The starting design is a 68-residue minibinder that lays its third helix against a globin from Alphaproteobacteria, with support from its second helix.

Target sequence: MDLGAKKALLDVILQRAADQLGDLTPHVMDAFYRRFPDAKLRFADLANGERLKLEQQMVEQALYCLMVWLDGRPQIEIIFHTTIPHHAQTLSVRPELFSELIAAVHATIAATIPAQETEETAVWNELHAGMKALIADIVAQNGLVAA

Starting design: MTREEFIEKLKKESLKAKTEEEAKKWYDEAKKAVEKFAKENGLTYVETMALSFGVTMIEAPVLAEINQ

Backbone model:
């Protein structure tokens, strides 16, 4: 499947998820907090009363990175190499939470893909796998640097 | 107005924010403006999210400068 076809499927995937779920942020965060219930209280503390804004920004960033992965990977690498260490050191956001948030975004949207749309599922899984691998590489490199 | 002109206008307005309270007010108004612009121009979800993330990216350096 060529790049143009994958991008067209991604547009369909995301538009359908938004049409079905509306604002994706609460759905993603509900899935995330079911796996990491302690994070809800911690994010409330970190956000100083603006937990919903923090949640929206985290989900926005995750979605944007997934949206541009197919033809913007070098830009994402630059962003992650600068922001992941900063978030860990300044905002107390562990790098593992980046990959777990991506997984929550993936699972939430994957659930809206019809079972017969196997090419959509394949593209969506490709994006998740690629992003997960990149985050793992950056965590390994910057974990040594941040220590 | 194009999406690029819209986001550039929001960025120029952000330069007036000198305190955390002003930056917070700018952010809330910018997010509402994105929603309004998206509805008026029939933007897709992907297009709307790109603008919304653009607002977040404008806010980050504004807050950093205020808090230095």
């Amino acid at each position: 499947m060529d790049l143009g076809a994958k991008k067209a499927l991604l547009d369909v995937i995301l538009q359908r998820a938004a049409d079905q779920l509306g604002d994706l942020t609460p759905h993603v965060m509900d899935a995330f907090y079911r796996r990491f219930p302690d994070a809800k209280l911690r994010f409330a503390d970190l956000a100083n009363g603006e937990r919903l804004k923090l949640e929206q920004q985290m989900v926005e960033q995750a979605l944007y990175c997934l949206m541009v992965w197919l033809d913007g990977r070098p830009q994402i690498e630059i962003i992650f190499h600068t922001t992941i260490p900063h978030h860990a050191q300044t905002l107390s956001v562990r790098p593992e939470l980046f990959s777990e948030l991506i997984a929550a975004v993936h699972a939430t949207i994957a659930a809206t893909i019809p079972a017969q749309e196997t090419e959509e599922t394949a593209v969506w899984n490709e994006l998740h796998a690629g992003m997960k691998a990149l985050i793992a590489d950056i965590v390994a490199q910057n974990g040594l640097v941040a220590a | 107005m194009t999406r690029e002109e819209f986001i550039e206008k929001l960025k120029k307005e952000s330069l007036k924010a000198k305190t955390e309270e002003e930056a917070k007010k700018w952010y809330d108004e910018a997010k509402k403006a994105v929603e309004k612009f998206a509805k008026e121009n029939g933007l897709t979800y992907v297009e709307t999210m790109a603008l919304s993330f653009g607002v977040t990216m404008i806010e980050a350096p504004v807050l950093a400068e205020i808090n230095q």

At one end of the interface, binder Tyr45, Val46 and Met49 cover a largely nonpolar patch around target Leu14 and Met67. In the middle, binder Phe53 rests against target Tyr64, while Lys31, Ser52 and Thr56 surround target Glu60. Farther along, binder Tyr27 and Glu59 meet target Lys53 and Gln57, and Lys24 pairs with target Glu50.

All structures and binding outcomes here come from computation, not measurement. Each candidate modifies the running best, initially the starting design, and is compared with it.

## Candidate 1: Lys31Glu

With Lys31Glu in place, the binder is predicted to bind far worse. Lys31, on helix 2, forms a salt bridge with target Glu60. Reversing its charge sets two carboxylates side by side, and their repulsion may explain why no reliable bound arrangement emerges.

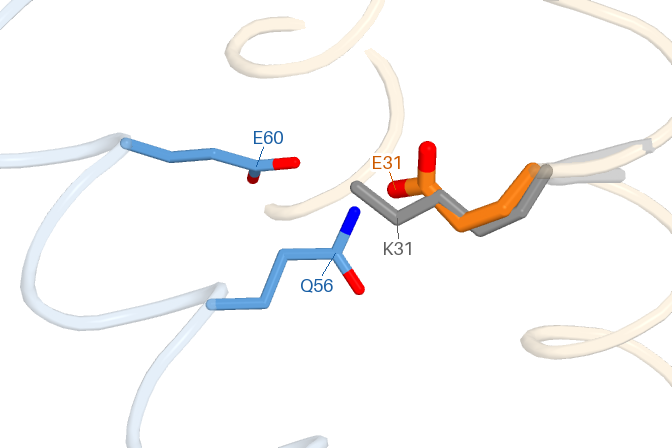
Lys31Glu overlaid on the earlier pose near target Gln56 and Glu60, with the old side chain gray, the new one orange and target residues blue. In every panel, a dashed line is a polar contact in that particular model; only those that persist from model to model count as bonds in the text.

## Candidate 2: Ser52Asp + Thr56Leu

Ser52Asp + Thr56Leu greatly weakens the predicted interaction. Both original hydroxyls, on helix 3, hydrogen-bond to target Glu60, and Thr56 also lies against target Gln57. Aspartate brings a like charge toward Glu60, and leucine cannot donate a side-chain hydrogen bond. Either could account for the uncertain docking.

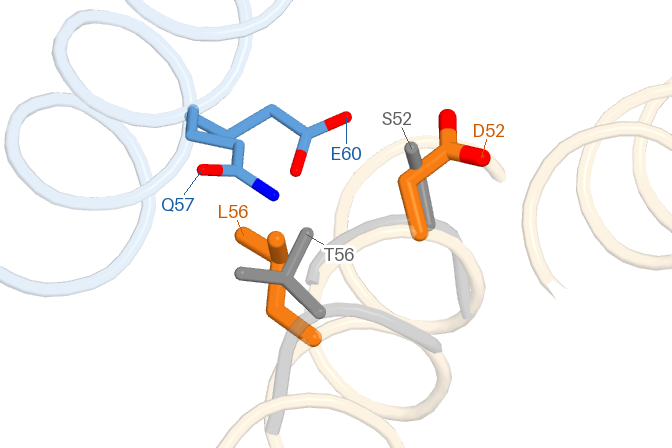
Ser52Asp and Thr56Leu overlaid on the earlier pose, with target Gln57 and Glu60.

## Candidate 3: Lys24Tyr

Lys24Tyr is expected to disfavor complex formation. The helix 2 lysine's salt bridge to target Glu50 gives way to a ring that only grazes target Lys53, apparently a poor exchange.

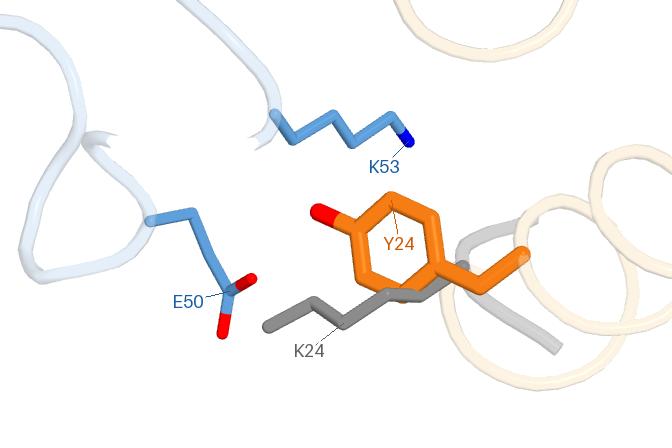
Lys24Tyr with target Glu50 and Lys53.

## Candidate 4: Tyr27Ile + Phe53Tyr

Under Tyr27Ile + Phe53Tyr, the modelled interface becomes much weaker, and the binder has no dependable placement. Tyr27 ordinarily lies along target Lys53 and hydrogen-bonds to Gln57, a bond isoleucine cannot supply. The other change adds a hydroxyl to the ring contacting target Glu60, Gln61 and Tyr64. This candidate cannot separate the two effects.

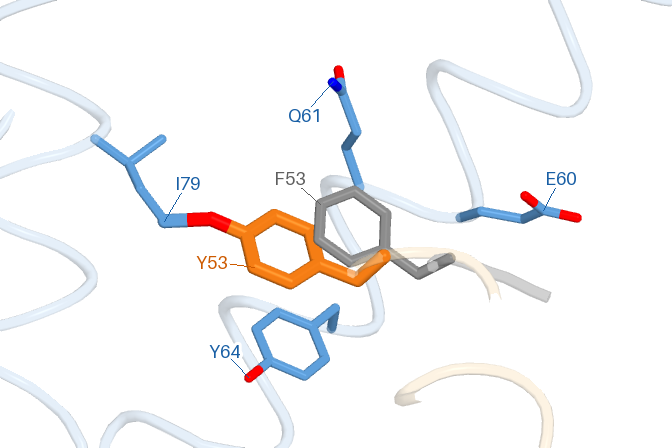
Phe53Tyr with target Glu60, Gln61, Tyr64 and Ile79.

## Candidate 5: Tyr45Phe + Glu59Asp

With Tyr45Phe + Glu59Asp, the design ranks far below the running best in predicted binding. Position 45 keeps the ring that sits among target Leu14, Gln15, Ala18 and Leu24, but loses its hydroxyl. Position 59 keeps its charge but shortens, perhaps too much to retain its salt bridge to target Lys53 and hydrogen bond to Gln57. No credible pose is available to check this.

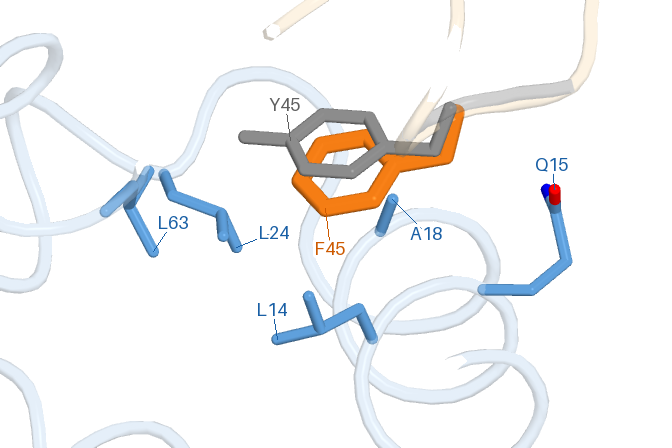
Tyr45Phe overlaid on the earlier pose, with target Leu14, Gln15, Ala18, Leu24 and Leu63.

## Candidate 6: Met49Gly + Glu59Asp

For this binder, Met49Gly + Glu59Asp severely hinders predicted binding and leaves the docking unresolved. Glycine removes the side chain that touches target Glu60 and Met67, and may loosen helix 3. The shortened acid at 59 is again present, so neither change can be singled out.

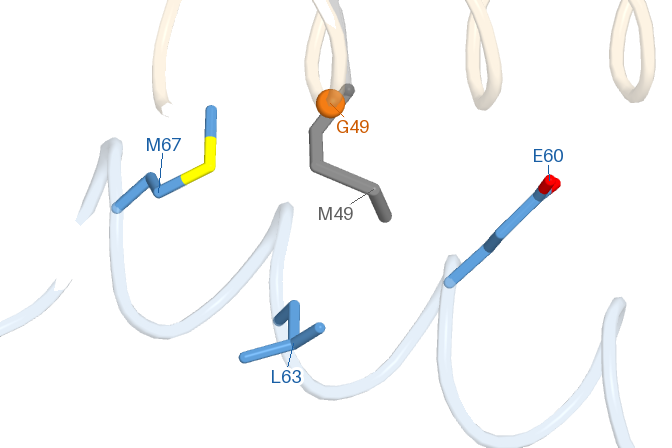
Met49Gly overlaid on the earlier pose, with target Glu60, Leu63 and Met67.

## Candidate 7: Lys24Tyr + Thr56Leu

Carrying Lys24Tyr + Thr56Leu, the binder is predicted to bind far worse and finds no convincing pose. Lys24Tyr alone gives up the bridge to target Glu50 at a smaller cost. The further drop points to Thr56Leu, probably through loss of the hydrogen bond to target Glu60 or crowding near Gln57.

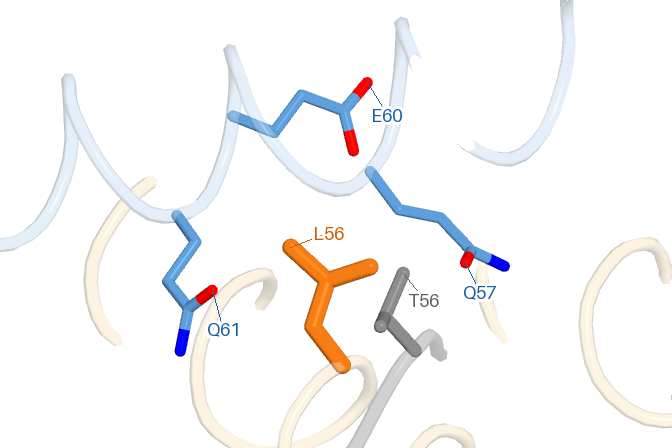
Thr56Leu with target Gln57, Glu60 and Gln61.

## Candidate 8: Lys24Phe

Lys24Phe weakens the modelled interaction. Like tyrosine, phenylalanine abandons target Glu50 and merely brushes target Lys53. The agreement between the two rings suggests that the missing positive charge is what matters.

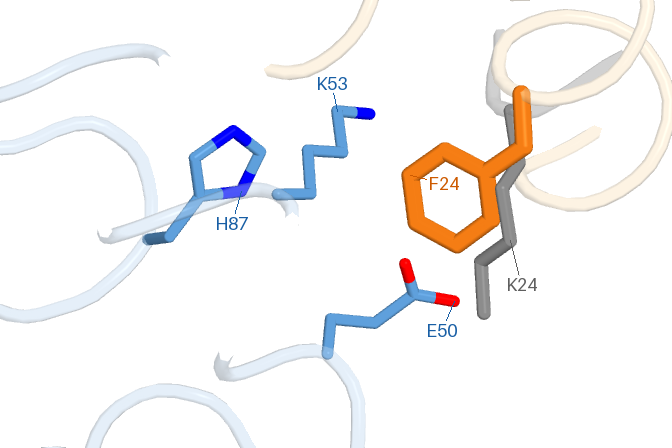
Lys24Phe with target Glu50, Lys53 and His87.

## Candidate 9: Tyr45Phe + Val46Arg

Tyr45Phe + Val46Arg is predicted to favor complex formation, and this candidate becomes the running best. Phe45 retains target Leu14, Gln15 and Ala18, including a backbone hydrogen bond to Gln15, and now contacts Leu63 in place of Leu24. Where Val46 simply rested against target Asp11, Leu14 and Met67, arginine forms a salt bridge with Asp11 while still lying against Met67.

Both changes make chemical sense, though their shares of the gain are unknown. The presence of Phe45 here also shifts suspicion in candidate 5 toward Glu59Asp.

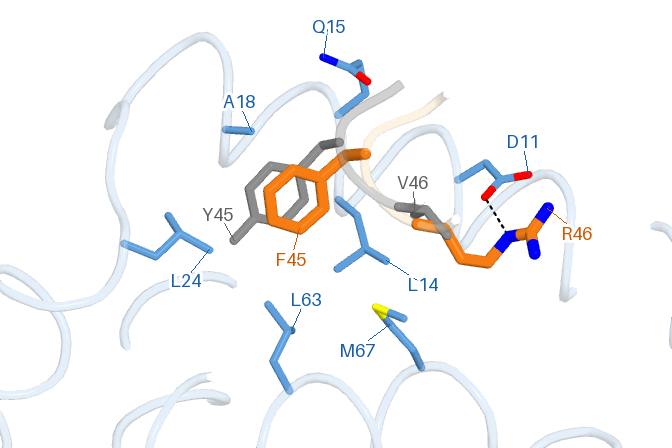
Tyr45Phe and Val46Arg with target Asp11, Leu14, Gln15, Ala18, Leu24, Leu63 and Met67.

## Candidate 10: Glu59Pro

Under Glu59Pro, the computed interface becomes far weaker, with no trustworthy pose. Proline cannot reproduce the glutamate's bonds to target Lys53 and Gln57, and it lacks the backbone NH that a helix uses. Lost contacts and distortion of helix 3 may both contribute.

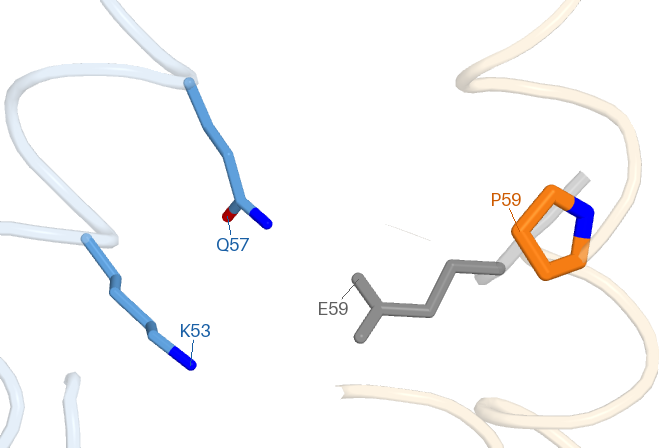
Glu59Pro with target Lys53 and Gln57.

## Candidate 11: Tyr27Phe

With Tyr27Phe, predicted binding falls far below that of the running best, and the binder's placement becomes uncertain. In the running best, Tyr27 lies on target Lys53 and hydrogen-bonds to Gln56 and Gln57. Only the hydroxyl is removed, which suggests that a ring here also needs hydrogen-bonding capacity.

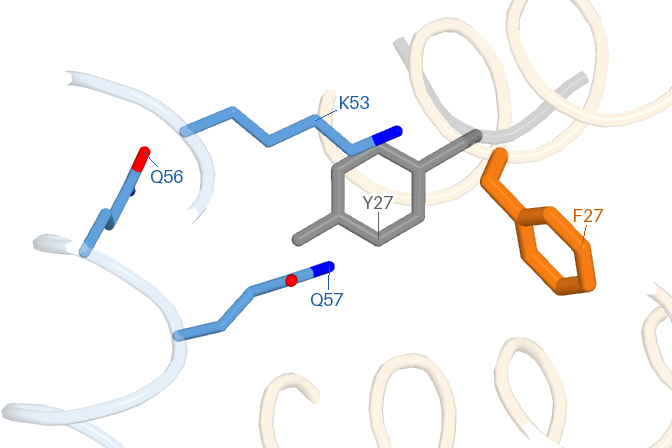
Tyr27Phe with target Lys53, Gln56 and Gln57.

## Candidate 12: Phe45Ala + Ser52Trp

Phe45Ala + Ser52Trp greatly hinders predicted binding. Alanine withdraws the ring from the patch around target Leu14, Ala18 and Leu63, while tryptophan replaces the small hydrogen-bond partner of target Glu60. A cavity, a clash or both could explain why the complex cannot be modelled reliably.

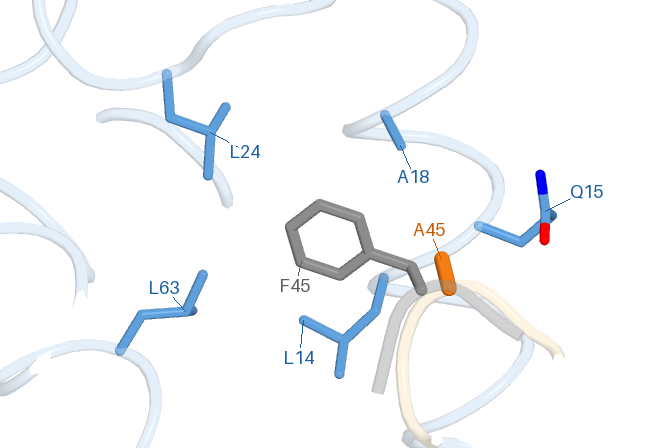
Phe45Ala with target Leu14, Gln15, Ala18, Leu24 and Leu63.

## Candidate 13: Phe53His

With Phe53His in place, the binder is expected to bind about as well, and the running best stands. Histidine keeps contact with target Glu60 and Tyr64, and hydrogen-bonds to Gln61 where phenylalanine only packed. This partly polar surface seems to accept either ring.

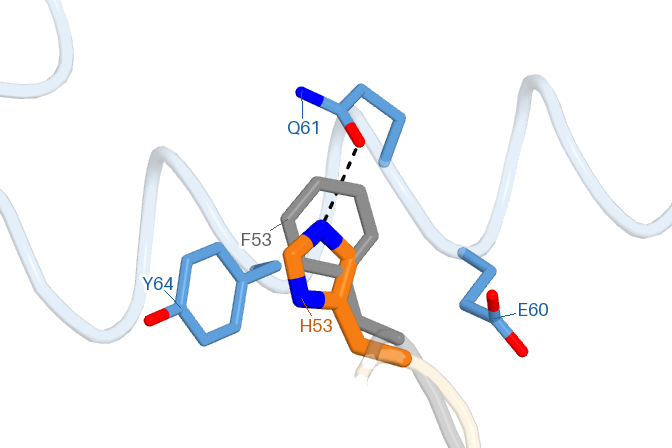
Phe53His with target Glu60, Gln61 and Tyr64.

## Candidate 14: Met49Val

Met49Val strengthens the predicted interaction and is carried forward in the new running best. Methionine touches target Glu60, Leu63 and Met67, whereas valine keeps only the nonpolar Leu63 and Met67. Neighboring binder Ala50 also comes to rest on target Tyr64. A compact hydrophobic side chain may let helix 3 seat more closely without crowding Glu60.

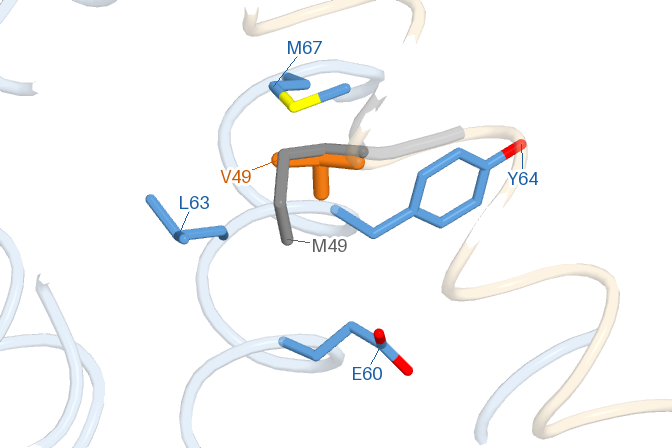
Met49Val with target Glu60, Leu63, Tyr64 and Met67.

## Candidate 15: Tyr27His + Asn67Asp

Tyr27His + Asn67Asp is computed to disfavor complex formation strongly. His27 preserves the contact with target Lys53 and the hydrogen bond to Gln57, and binder position 67 stays off the target.

The differences lie nearby. Binder Asp28 gains a salt bridge to target Lys53, while Glu59 loses both Lys53 and Gln57, and Thr56 no longer lies against Gln57. This rearrangement may explain the decline, but it cannot be assigned to either change alone.

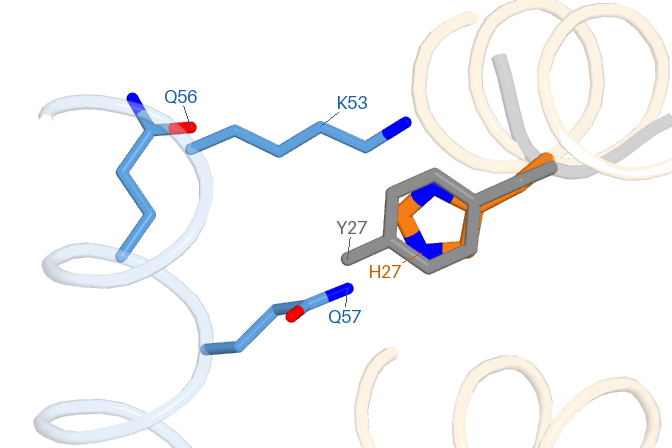
Tyr27His with target Lys53, Gln56 and Gln57.

## Candidate 16: Arg3Gln + Phe53Tyr

Under Arg3Gln + Phe53Tyr, the modelled interface is about as strong as before, and neither change is kept. Position 3, on helix 1, has no lasting target contact. Tyr53 adds a hydrogen bond to target Gln61 but loses Ile79, while binder Arg46 leaves target Leu14 and Ala50 leaves Tyr64. Gains and losses may cancel. This tolerance of Tyr53 makes Tyr27Ile the likelier problem in candidate 4.

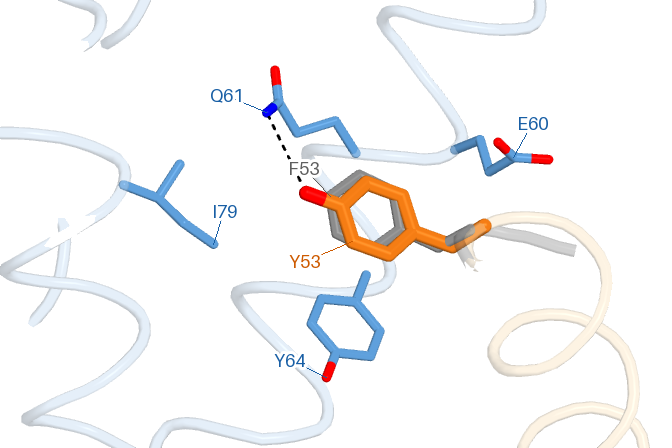
Phe53Tyr with target Glu60, Gln61, Tyr64 and Ile79.

## Candidate 17: Met57Gln

With Met57Gln, the design ranks alongside the running best in predicted binding and does not replace it. The helix 3 methionine only skims target Thr82 and Thr83, and glutamine makes no persistent contact, so little appears to be at stake.

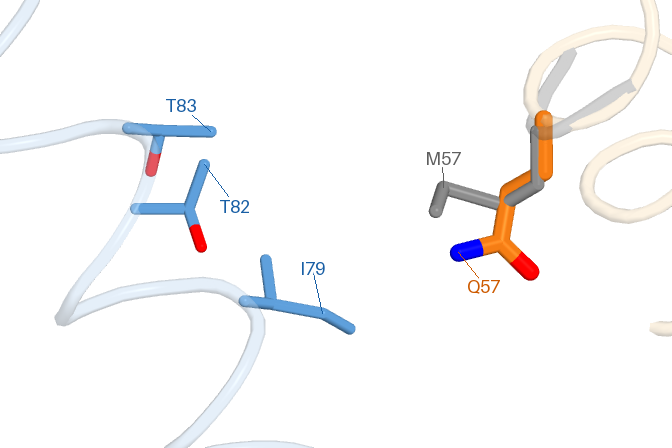
Met57Gln with target Ile79, Thr82 and Thr83.

## Candidate 18: Phe53Leu + Ala60Gly

For this binder, Phe53Leu + Ala60Gly sharply hinders predicted binding. Leucine retains target Glu60 and Tyr64 but misses Gln61 and Ile79. Glycine gives up a faint touch on target Gln89 and may destabilize helix 3. Binder Arg46 and Ala50 also lose target Leu14 and Tyr64, although candidate 16 tolerates those losses. The missing ring, the more flexible backbone or both may be responsible.

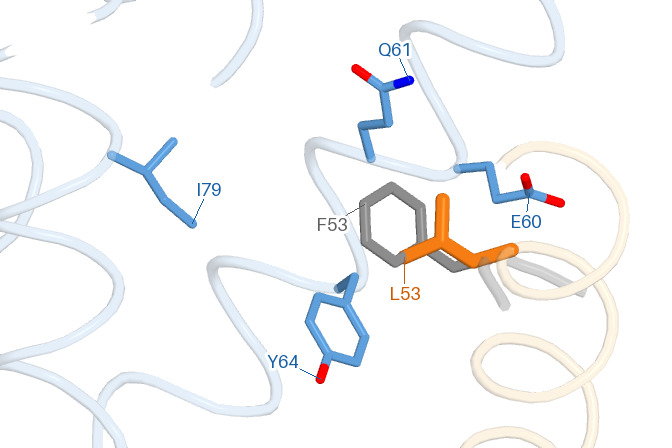
Phe53Leu with target Glu60, Gln61, Tyr64 and Ile79.

## The final design

The best design overall is candidate 14, carrying Tyr45Phe + Val46Arg + Met49Val. Its interface is confidently modelled, and its predicted binding is far better than the starting design's.

Final sequence: MTREEFIEKLKKESLKAKTEEEAKKWYDEAKKAVEKFAKENGLTFRETVALSFGVTMIEAPVLAEINQ

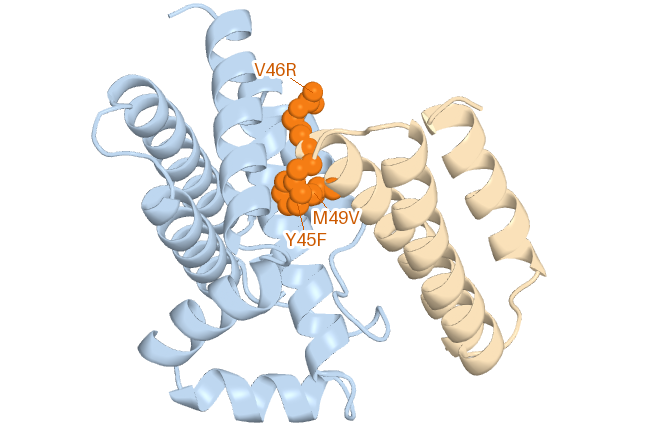
The whole final complex, with the target pale blue, the binder pale orange and the side chains that differ from the start as orange spheres.

## What the target wants from a binder

Over the patch formed by target Leu14, Ala18, Leu24, Leu63 and Met67, the predictions favor phenylalanine at binder position 45, together with an arginine at 46 that reaches target Asp11, and a compact valine at 49. Against target Tyr64, they accept phenylalanine, histidine or tyrosine at 53.

Across the polar region, they favor the original partners: Lys31, Ser52 and Thr56 for target Glu60; Tyr27, with its hydroxyl, and the full-length Glu59 for target Lys53 and Gln57; and Lys24 for target Glu50. Binder positions 3 and 57 appear more forgiving.

The predictions argue against negative charge facing Glu60, aromatic rings at 24, removal of the hydroxyl at 27 and proline at 59. Leucine at 53 or 56, aspartate at 59, tryptophan at 52, alanine at 45 and glycine in helix 3 also warrant caution, though each appears only in combination with another change.